User: The target is a winged helix-turn-helix domain-containing protein from Desulfosarcina.

Target sequence: MQSEPDKKIALKQLRQERRQSIKKATAAMKAQRKTIKAIEASLSNGAATVPEIAVRAGIPTDEALWFIATMKKYGQVVEEGKDGGYYRYTSIHAEAEDKKTGDRP

Starting nanobody, numbered sequentially along the chain: QVQLVESGGGLVQAGGSLRLSCAASGSISDTIFAGWYRQAPGKERELVAAIIDGDEIFYADSVKGRFTISRDNAKNTVYLQMNSLKPEDTAVYYCNFLLIDSRFGPGLIIPYWGKGTPVTVSS

The two are predicted to dock like this:
Amino acid sequence: MQSEPDKKIALKQLRQERRQSIKKATAAMKAQRKTIKAIEASLSNGAATVPEIAVRAGIPTDEALWFIATMKKYGQVVEEGKDGGYYRYTSIHAEAEDKKTGDRP
Amino acid sequence: QVQLVESGGGLVQAGGSLRLSCAASGSISDTIFAGWYRQAPGKERELVAAIIDGDEIFYADSVKGRFTISRDNAKNTVYLQMNSLKPEDTAVYYCNFLLIDSRFGPGLIIPYWGKGTPVTVSS
């Protein structure tokens, strides 16, 4: 058994820290989802290279690289051909605007 | 937490070569991006080279044909071989690894940066 107020105070402080950590992670996820949507919008009219995506989405090129690498890993973008040493990327959403059942893979 | 340690920088004469290393001290099994950036005094940081998802390689136009990026997955280390060095390559070189916190799908992107290793190319 734990003694009284000291254990309760420590547990309350741990719960407070956990809430703040969750809030920070949630805010970061929301910001990153906005960036992903901007990248998807930049690809709605055709495939593009990372520097082109960065200009269209209004983000630094290094961030565009980070997001494209992540989106490629999770199947949200694919390479569409090579131009010398550069890949062009297209969005999986480009062929199916918003009519997605969500129940079918 | 991941710590990145760069090494291999220094002073070299123009036309010389250096090999930079960036070793991760923690697990990076989920690394999907590894790259090198550089920043000269009074200038903005610029991307020099990157490996994306293990097989796509990017080089800045200013270093193509002179620099080669590579990765040793067993050692969690990324290398930058710099040949035919020029005075304009003088900068602090930073490595950058991108990890994904998959507790937050599709994943929260977490970049890690090294402290930098200075490179000086004298004419």
């Amino acid at each position: 058994m734990q003694s009284e107020p000291d254990k309760k105070i420590a547990l309350k402080q741990l719960r407070q820290e956990r809430r703040q950590s969750i809030k920070k992670a949630t805010a970061a996820m929301k910001a990153q989802r906005k960036t992903i949507k901007a990248i998807e919008a930049s690809l709605s009219n055709g495939a593009a290279t990372v520097p082109e995506i960065a200009v269209r989405a209004g983000i630094p090129t290094d961030e565009a690289l980070w997001f494209i690498a992540t989106m490629k890993k999770y199947g949200q973008v694919v390479e569409e051909g090579k131009d010398g040493g550069y890949y062009r990327y297209t969005s999986i959403h480009a062929e199916a605007e918003d009519k997605k059942t969500g129940d079918r893979p | 937490q991941v710590q990145l340690v760069e090494s291999g920088g220094g002073l070299v004469q123009a036309g010389g070569s250096l090999r930079l290393s960036c070793a991760a001290s923690g697990s990076i099994s989920d690394t999907i991006f590894a790259g090198w950036y550089r920043q000269a005094p009074g200038k903005e940081r610029e991307l020099v080279a990157a490996i994306i998802d293990g097989d796509e390689i990017f080089y800045a136009d200013s270093v193509k044909g002179r620099f080669t990026i590579s990765r040793d997955n067993a050692k969690n280390t990324v290398y930058l071989q710099m040949n035919s060095l020029k005075p304009e390559d003088t900068a602090v070189y930073y490595c950058n690894f991108l990890l994904i916190d998959s507790r937050f799908g599709p994943g929260l992107i977490i970049p890690y940066w090294g402290k930098g290793t200075p490179v000086t190319v004298s004419s």

Model: All structures and effects on binding here are a prediction model's best guesses, not measurements.

User: Is Ile32→Thr/Pro111→Gly in the nanobody likely to harm binding?

Model: No, it is predicted to be neutral. The changes sit in CDR1 and CDR3, but neither version docks reliably enough to compare contacts. The starting design remains the reference, the best so far, on which each mutant is built.

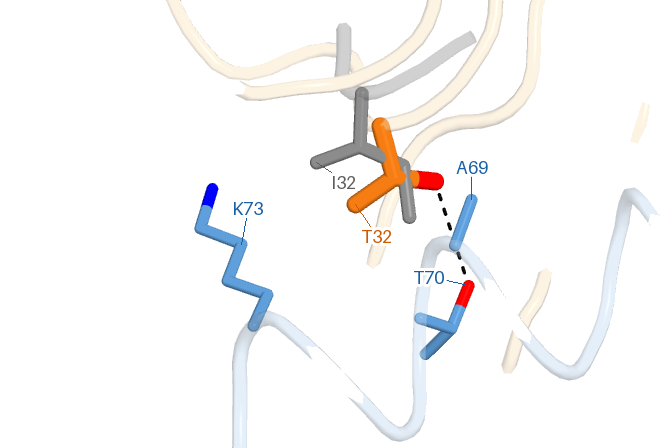
Ile32→Thr near target Ala69, Thr70 and Lys73, with the old side chain gray, the new one orange and target residues blue. Throughout, dashed lines are the polar contacts of just the one model drawn; the text follows the consensus of the predictions, so the two can differ.

User: Is binding enhanced by Phe58→Arg/Ile100→Thr/Phe104→Ile?

Model: No, predicted binding is diminished, so the reference stands. CDR2 trades a ring for a charge, and CDR3 loses hydrophobic bulk. With both placements uncertain, contacts cannot explain the decline.

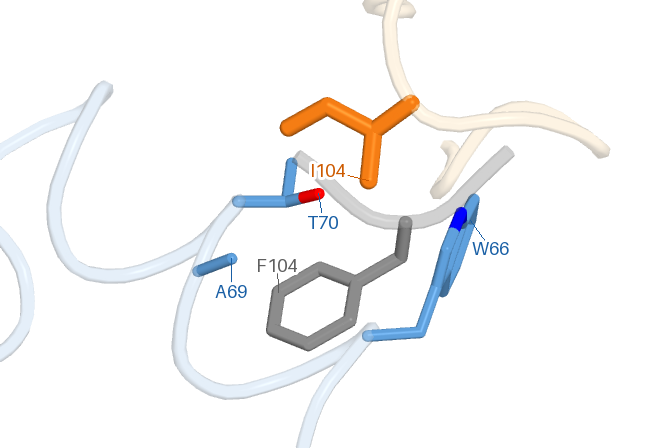
Phe104→Ile with target Trp66, Ala69 and Thr70, the old binder overlaid on the new pose.

User: What's the verdict on Phe104→Val/Gly107→Ile?

Model: Neutral: modelled binding is about the same. One CDR3 side chain shrinks and another grows, yet no dependable binding mode emerges. Neither change is kept.

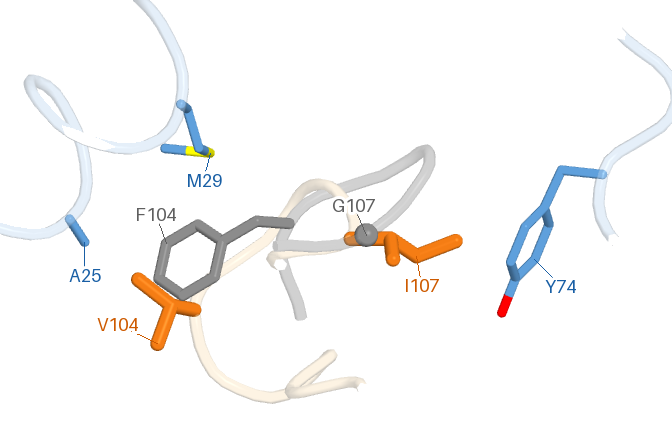
Phe104→Val/Gly107→Ile with target Ala25, Met29 and Tyr74.

User: Suppose someone swaps in Ile100→Val/Ile109→Gln. Is that an upgrade?

Model: No, the prediction is more of a wash. Trimming one CDR3 isoleucine and making another polar leaves the docking unresolved, and the reference stays.

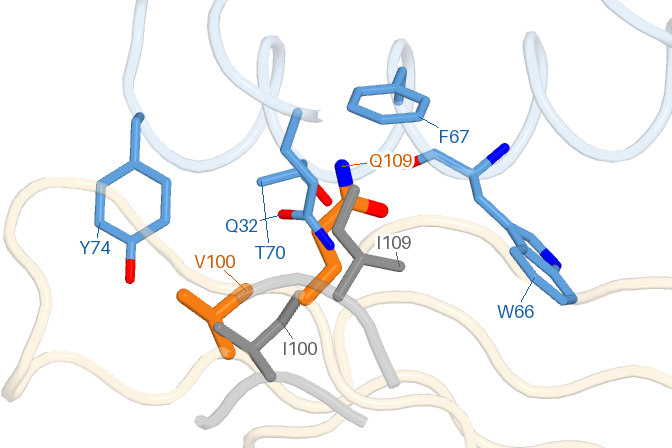
Ile100→Val/Ile109→Gln with target Gln32, Trp66, Phe67, Thr70 and Tyr74.

User: Can you tell me whether Phe33→Glu/Asn96→Tyr/Ile109→Gln improves or worsens binding?

Model: It worsens predicted binding and is dropped. An acid replaces a ring in CDR1, while CDR3 gains a ring and loses an isoleucine. The placement is too doubtful to show which matters.

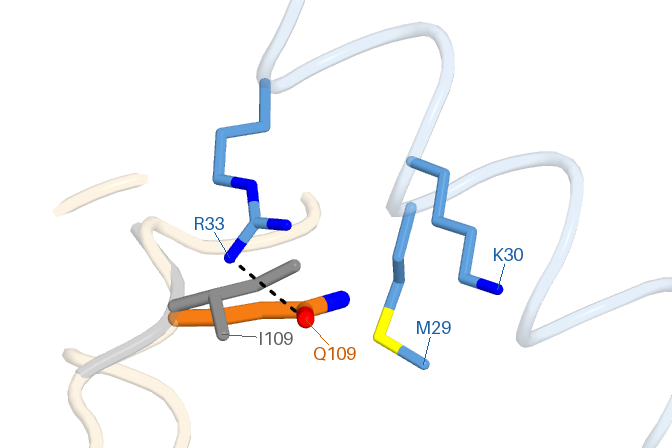
Ile109→Gln with target Met29, Lys30 and Arg33, the old binder overlaid on the new pose.

User: How does binding shift, if at all, with Pro106→Phe/Gly107→Pro?

Model: It shifts sharply upward in the prediction, and this mutant becomes the reference. CDR3 now has a defined seat: Phe106 lies against target Met29, Gln32, Arg33 and Ile36, and Pro107 rests on target Tyr74. The ring plausibly covers nonpolar surface along the helix while proline stiffens the loop, though their contributions cannot be separated here.

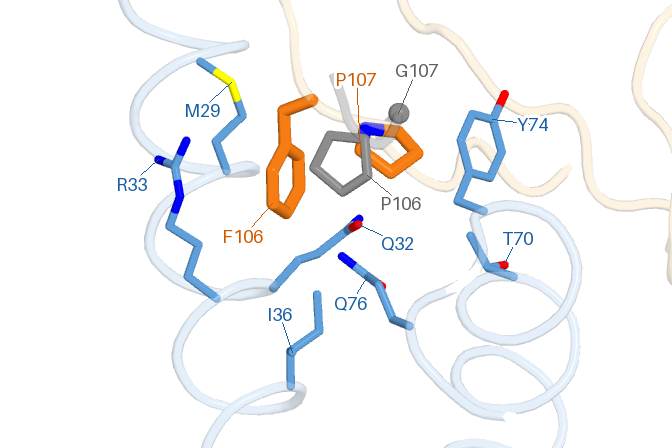
Pro106→Phe/Gly107→Pro with target Met29, Gln32, Arg33, Ile36 and Tyr74.

User: Is Phe106→Pro/Ile109→Arg likely to be harmful?

Model: Yes, it is predicted to be very harmful and is discarded. Proline at 106 holds none of the phenylalanine's helix contacts. Arg109, also in CDR3, keeps the backbone hydrogen bond to target Gln32 and adds a bond to target Thr70, but leaves target Trp66.

Elsewhere, binder Tyr37 loses its hydrogen bond to target Asp62, and new salt bridges to target Lys72 and Lys73 fail to compensate. Losing the ring is a likely cause, although arginine may contribute.

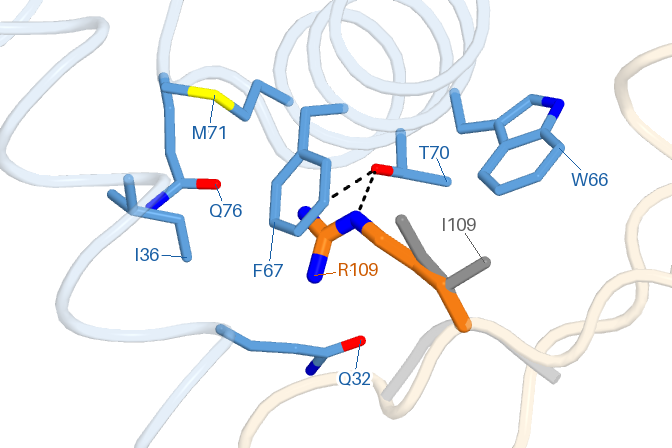
Ile109→Arg with target Gln32, Trp66, Phe67 and Thr70.

User: Does Asp30→Asn/Phe58→Tyr enhance binding?

Model: Yes, computed binding is enhanced, making this the reference. Before, CDR1's Asp30 only grazes target Lys73 and Tyr74, and CDR2's Phe58 leans on target Leu65. Neither replacement keeps a consistent contact. Binder Asp53 gains a salt bridge to target Lys73, but contacts with target Asp62, Trp66 and Tyr89 are lost, so the interface offers no clear explanation.

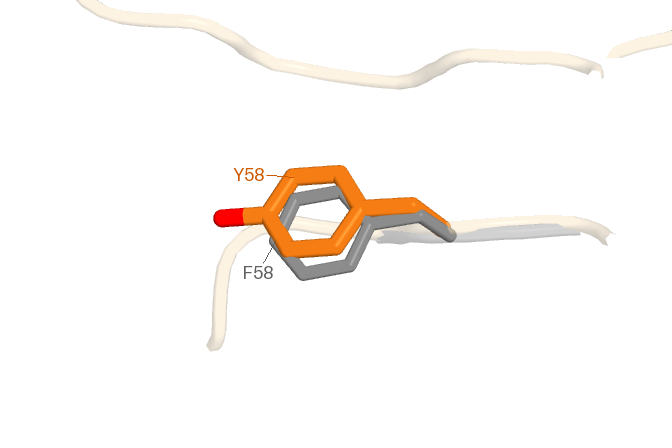
Phe58→Tyr, the old binder overlaid on the new pose, with no target residue near enough to draw.

User: What's the verdict on Ile32→Val/Ile109→Gln?

Model: Favourable: predicted binding improves, and both changes carry forward. Binder Val32 touches target Ala69 and Lys73, just as isoleucine does. Gln109 retains the backbone bond to target Gln32 and the contact with Phe67, while adding hydrogen bonds to the target's Thr70 and Trp66 backbone.

An amide seems to suit this partly polar site, though valine may share the credit. The earlier Gln109 mutants show no gain, perhaps because the loop must first be seated.

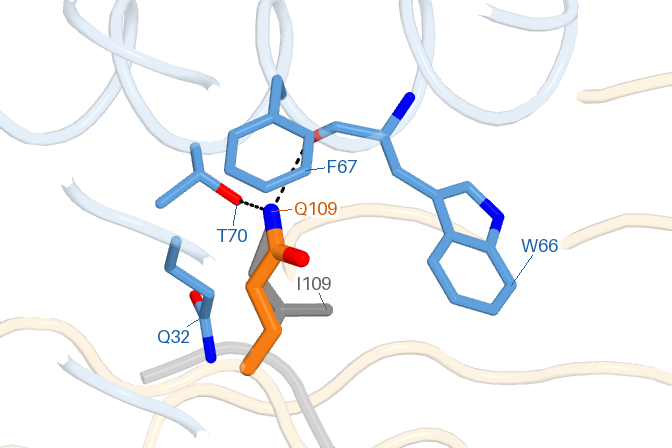
Ile109→Gln with target Gln32, Trp66, Phe67 and Thr70.

User: Suppose Phe106→Ile/Pro107→Asp goes in. Would that be an upgrade?

Model: No, a steep downgrade is predicted, so the reference holds. Ile106 reaches only Met29 on the target, giving up Gln32, Arg33 and Ile36. Asp107 hydrogen-bonds to target Tyr74 but loses proline's contact with target Thr70. Reduced helix coverage and a looser loop could both contribute.

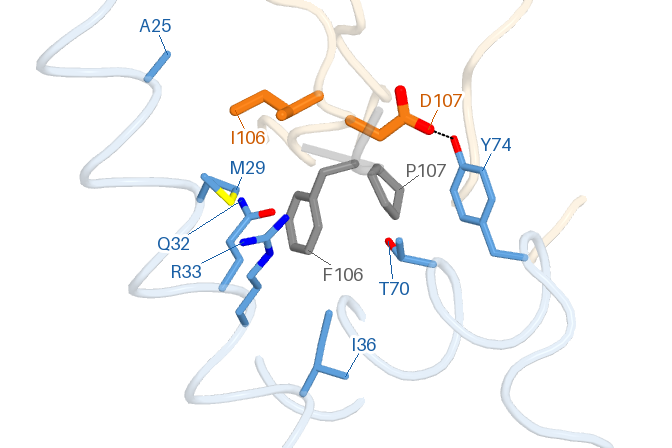
Phe106→Ile/Pro107→Asp with target Met29, Gln32, Arg33, Ile36, Thr70 and Tyr74.

User: Does Gly54→Ala/Pro111→Asp improve or worsen binding?

Model: It worsens modelled binding and is not kept. In CDR2, Gly54 brushes target Lys72, whereas alanine has no lasting contact. Asp111 still meets target Trp66, but a carboxylate is probably a poorer partner for that ring than proline. Either change could also disturb its loop's shape.

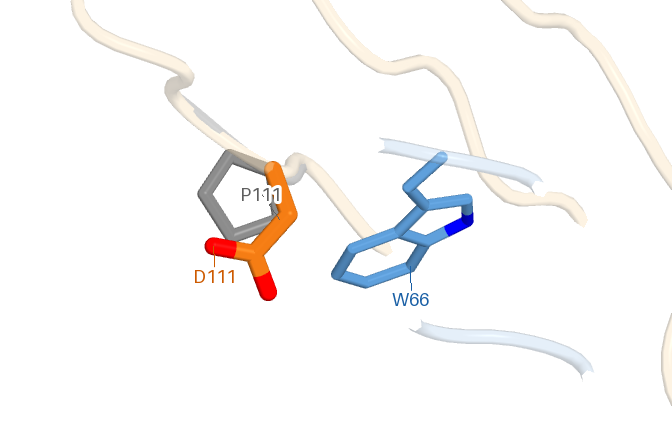
Pro111→Asp with target Trp66.

User: Could you tell me how binding shifts with Ile52→Ser/Leu108→Val?

Model: It is expected to fall a long way, leaving the reference in place. CDR2's Ile52 nestles against target Leu65 and Ala69, and serine lets go of both. CDR3's Leu108 covers target Ala25, Ala28 and Met29, while valine only skims that helix. Binder Phe106 also loses part of its footprint. The shorter side chains apparently leave these hydrophobic patches underfilled.

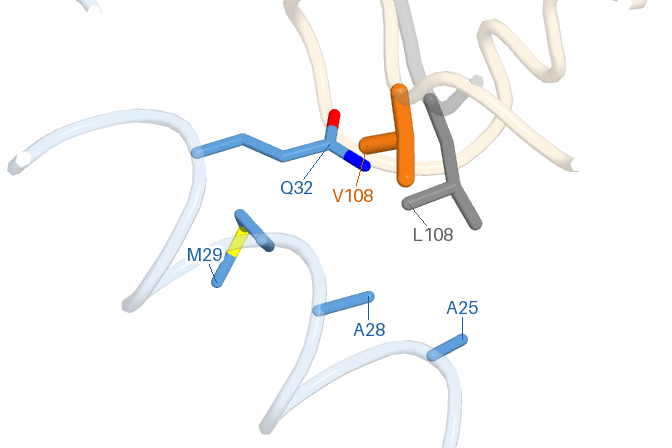
Leu108→Val with target Ala25, Ala28, Met29 and Gln32.

User: Is Val32→Ala/Leu98→Arg likely to hurt binding?

Model: Yes, it is predicted to hurt, and it is set aside. Binder Ala32 keeps target Ala69 but exchanges Lys73 for Thr70. In CDR3, Arg98 contacts target Trp66 as leucine does, yet binder Asn96 and Pro111 both lose their hold on that tryptophan. A long, charged side chain may disrupt the cluster around the ring.

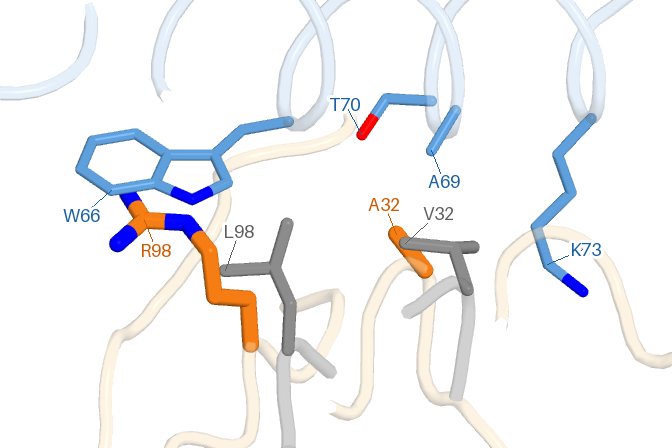
Val32→Ala/Leu98→Arg with target Trp66, Ala69, Thr70 and Lys73.

User: Is binding enhanced by Val32→Leu/Asn96→Phe/Leu108→His?

Model: No, it is diminished in the prediction, so nothing carries forward. Binder Leu32 adds contact with target Thr70. Phe96 touches target Trp66 but cannot make asparagine's hydrogen bond, and His108 bonds to target Gln32 while losing Ala25. Binder Glu56 also parts from target Tyr87 and Tyr89. These losses may outweigh the gains, but no single change can be blamed.

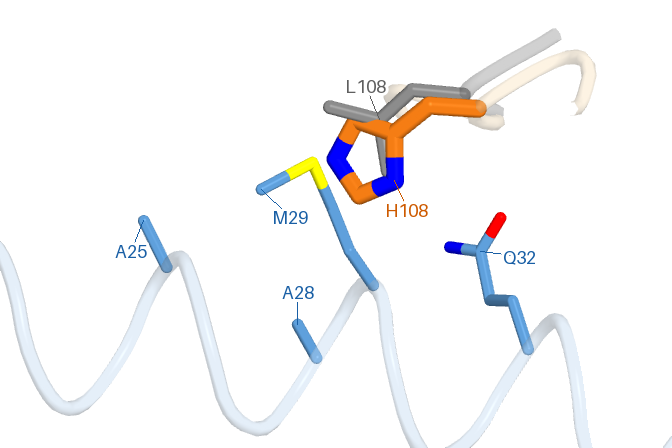
Leu108→His with target Ala25, Ala28, Met29 and Gln32.

User: What's the verdict on Ile57→Met/Ser102→Leu/Arg103→Phe?

Model: Favourable: computed binding improves, and this becomes the reference. In CDR3, Leu102 settles against target Tyr74, which serine hardly reaches. Phe103 covers target Ala25, Thr26 and Met29, whereas arginine has no stable partner. CDR2's position 57 makes no regular contact either way, so broader hydrophobic coverage by CDR3 is the likelier explanation.

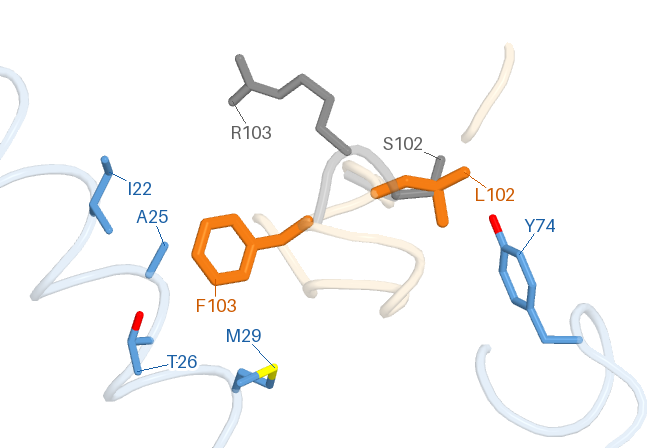
Ser102→Leu/Arg103→Phe with target Ile22, Ala25, Thr26, Met29 and Tyr74.

User: Suppose someone swaps in Phe33→Leu/Asn96→Trp. Is that an upgrade?

Model: No, it is a predicted downgrade, and the reference stays. Leu33 preserves contact with target Leu65 and Trp66 and adds Ala69. Trp96 presses against target Trp66, but asparagine's hydrogen bond is gone. Every mutant with an aromatic residue at 96 fares worse, suggesting that a small polar group fits better, although each carries other changes.

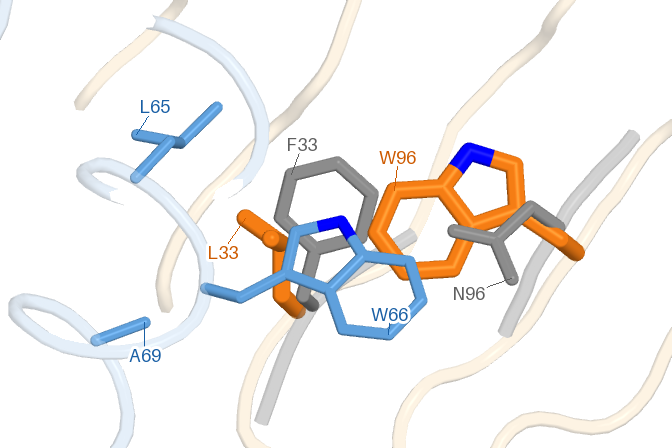
Phe33→Leu/Asn96→Trp with target Leu65, Trp66 and Ala69.

User: Which design comes out best overall?

Model: The current reference, which has a confidently modelled interface and is predicted to bind far better than the start. It carries Asp30→Asn/Ile32→Val/Ile57→Met/Phe58→Tyr/Ser102→Leu/Arg103→Phe/Pro106→Phe/Gly107→Pro/Ile109→Gln.

Its sequence: QVQLVESGGGLVQAGGSLRLSCAASGSISNTVFAGWYRQAPGKERELVAAIIDGDEMYYADSVKGRFTISRDNAKNTVYLQMNSLKPEDTAVYYCNFLLIDLFFGFPLQIPYWGKGTPVTVSS

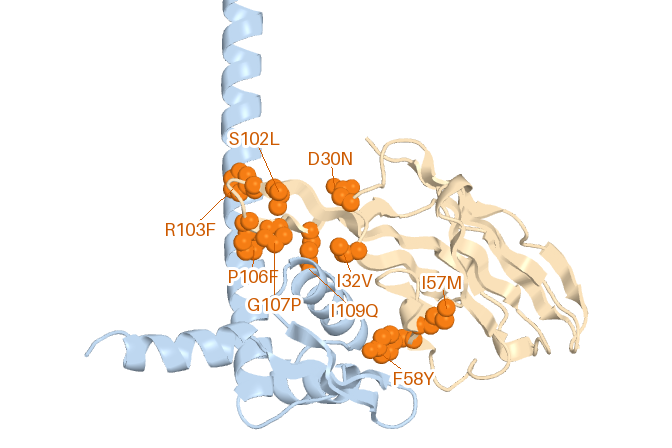
The whole complex, with the target pale blue, the binder pale orange and side chains that differ from the start as orange spheres.

User: What does this target want from a binder?

Model: The predictions favour a largely hydrophobic CDR3 spread across the target's helices. The strongest case is for Phe106 with Pro107, placing a ring against target Met29, Gln32, Arg33 and Ile36 and a rigid residue beside target Tyr74. Bulky nonpolar side chains at binder 103 and 108 cover the patch around target Ala25, and leucine at 102 adds to the Tyr74 contact.

Around target Leu65, Trp66 and Ala69, they favour nonpolar residues at binder 32, 33, 52, 98 and 111. Polar groups fit where they have partners: binder Asn96 with target Trp66, and binder Gln109 with target Gln32, Thr70 and the Trp66 backbone. In the best design, framework Tyr37 also bonds to target Asp62, and binder Asp53 and Glu56 pair with target Lys72.

The predictions argue against smaller side chains at binder 52, 106 and 108, charges at 98, 107 and 111, and aromatics at 96. Extra salt bridges do not rescue mutants that lose key packing. Since the changes always come in combination, each single-position preference remains an inference.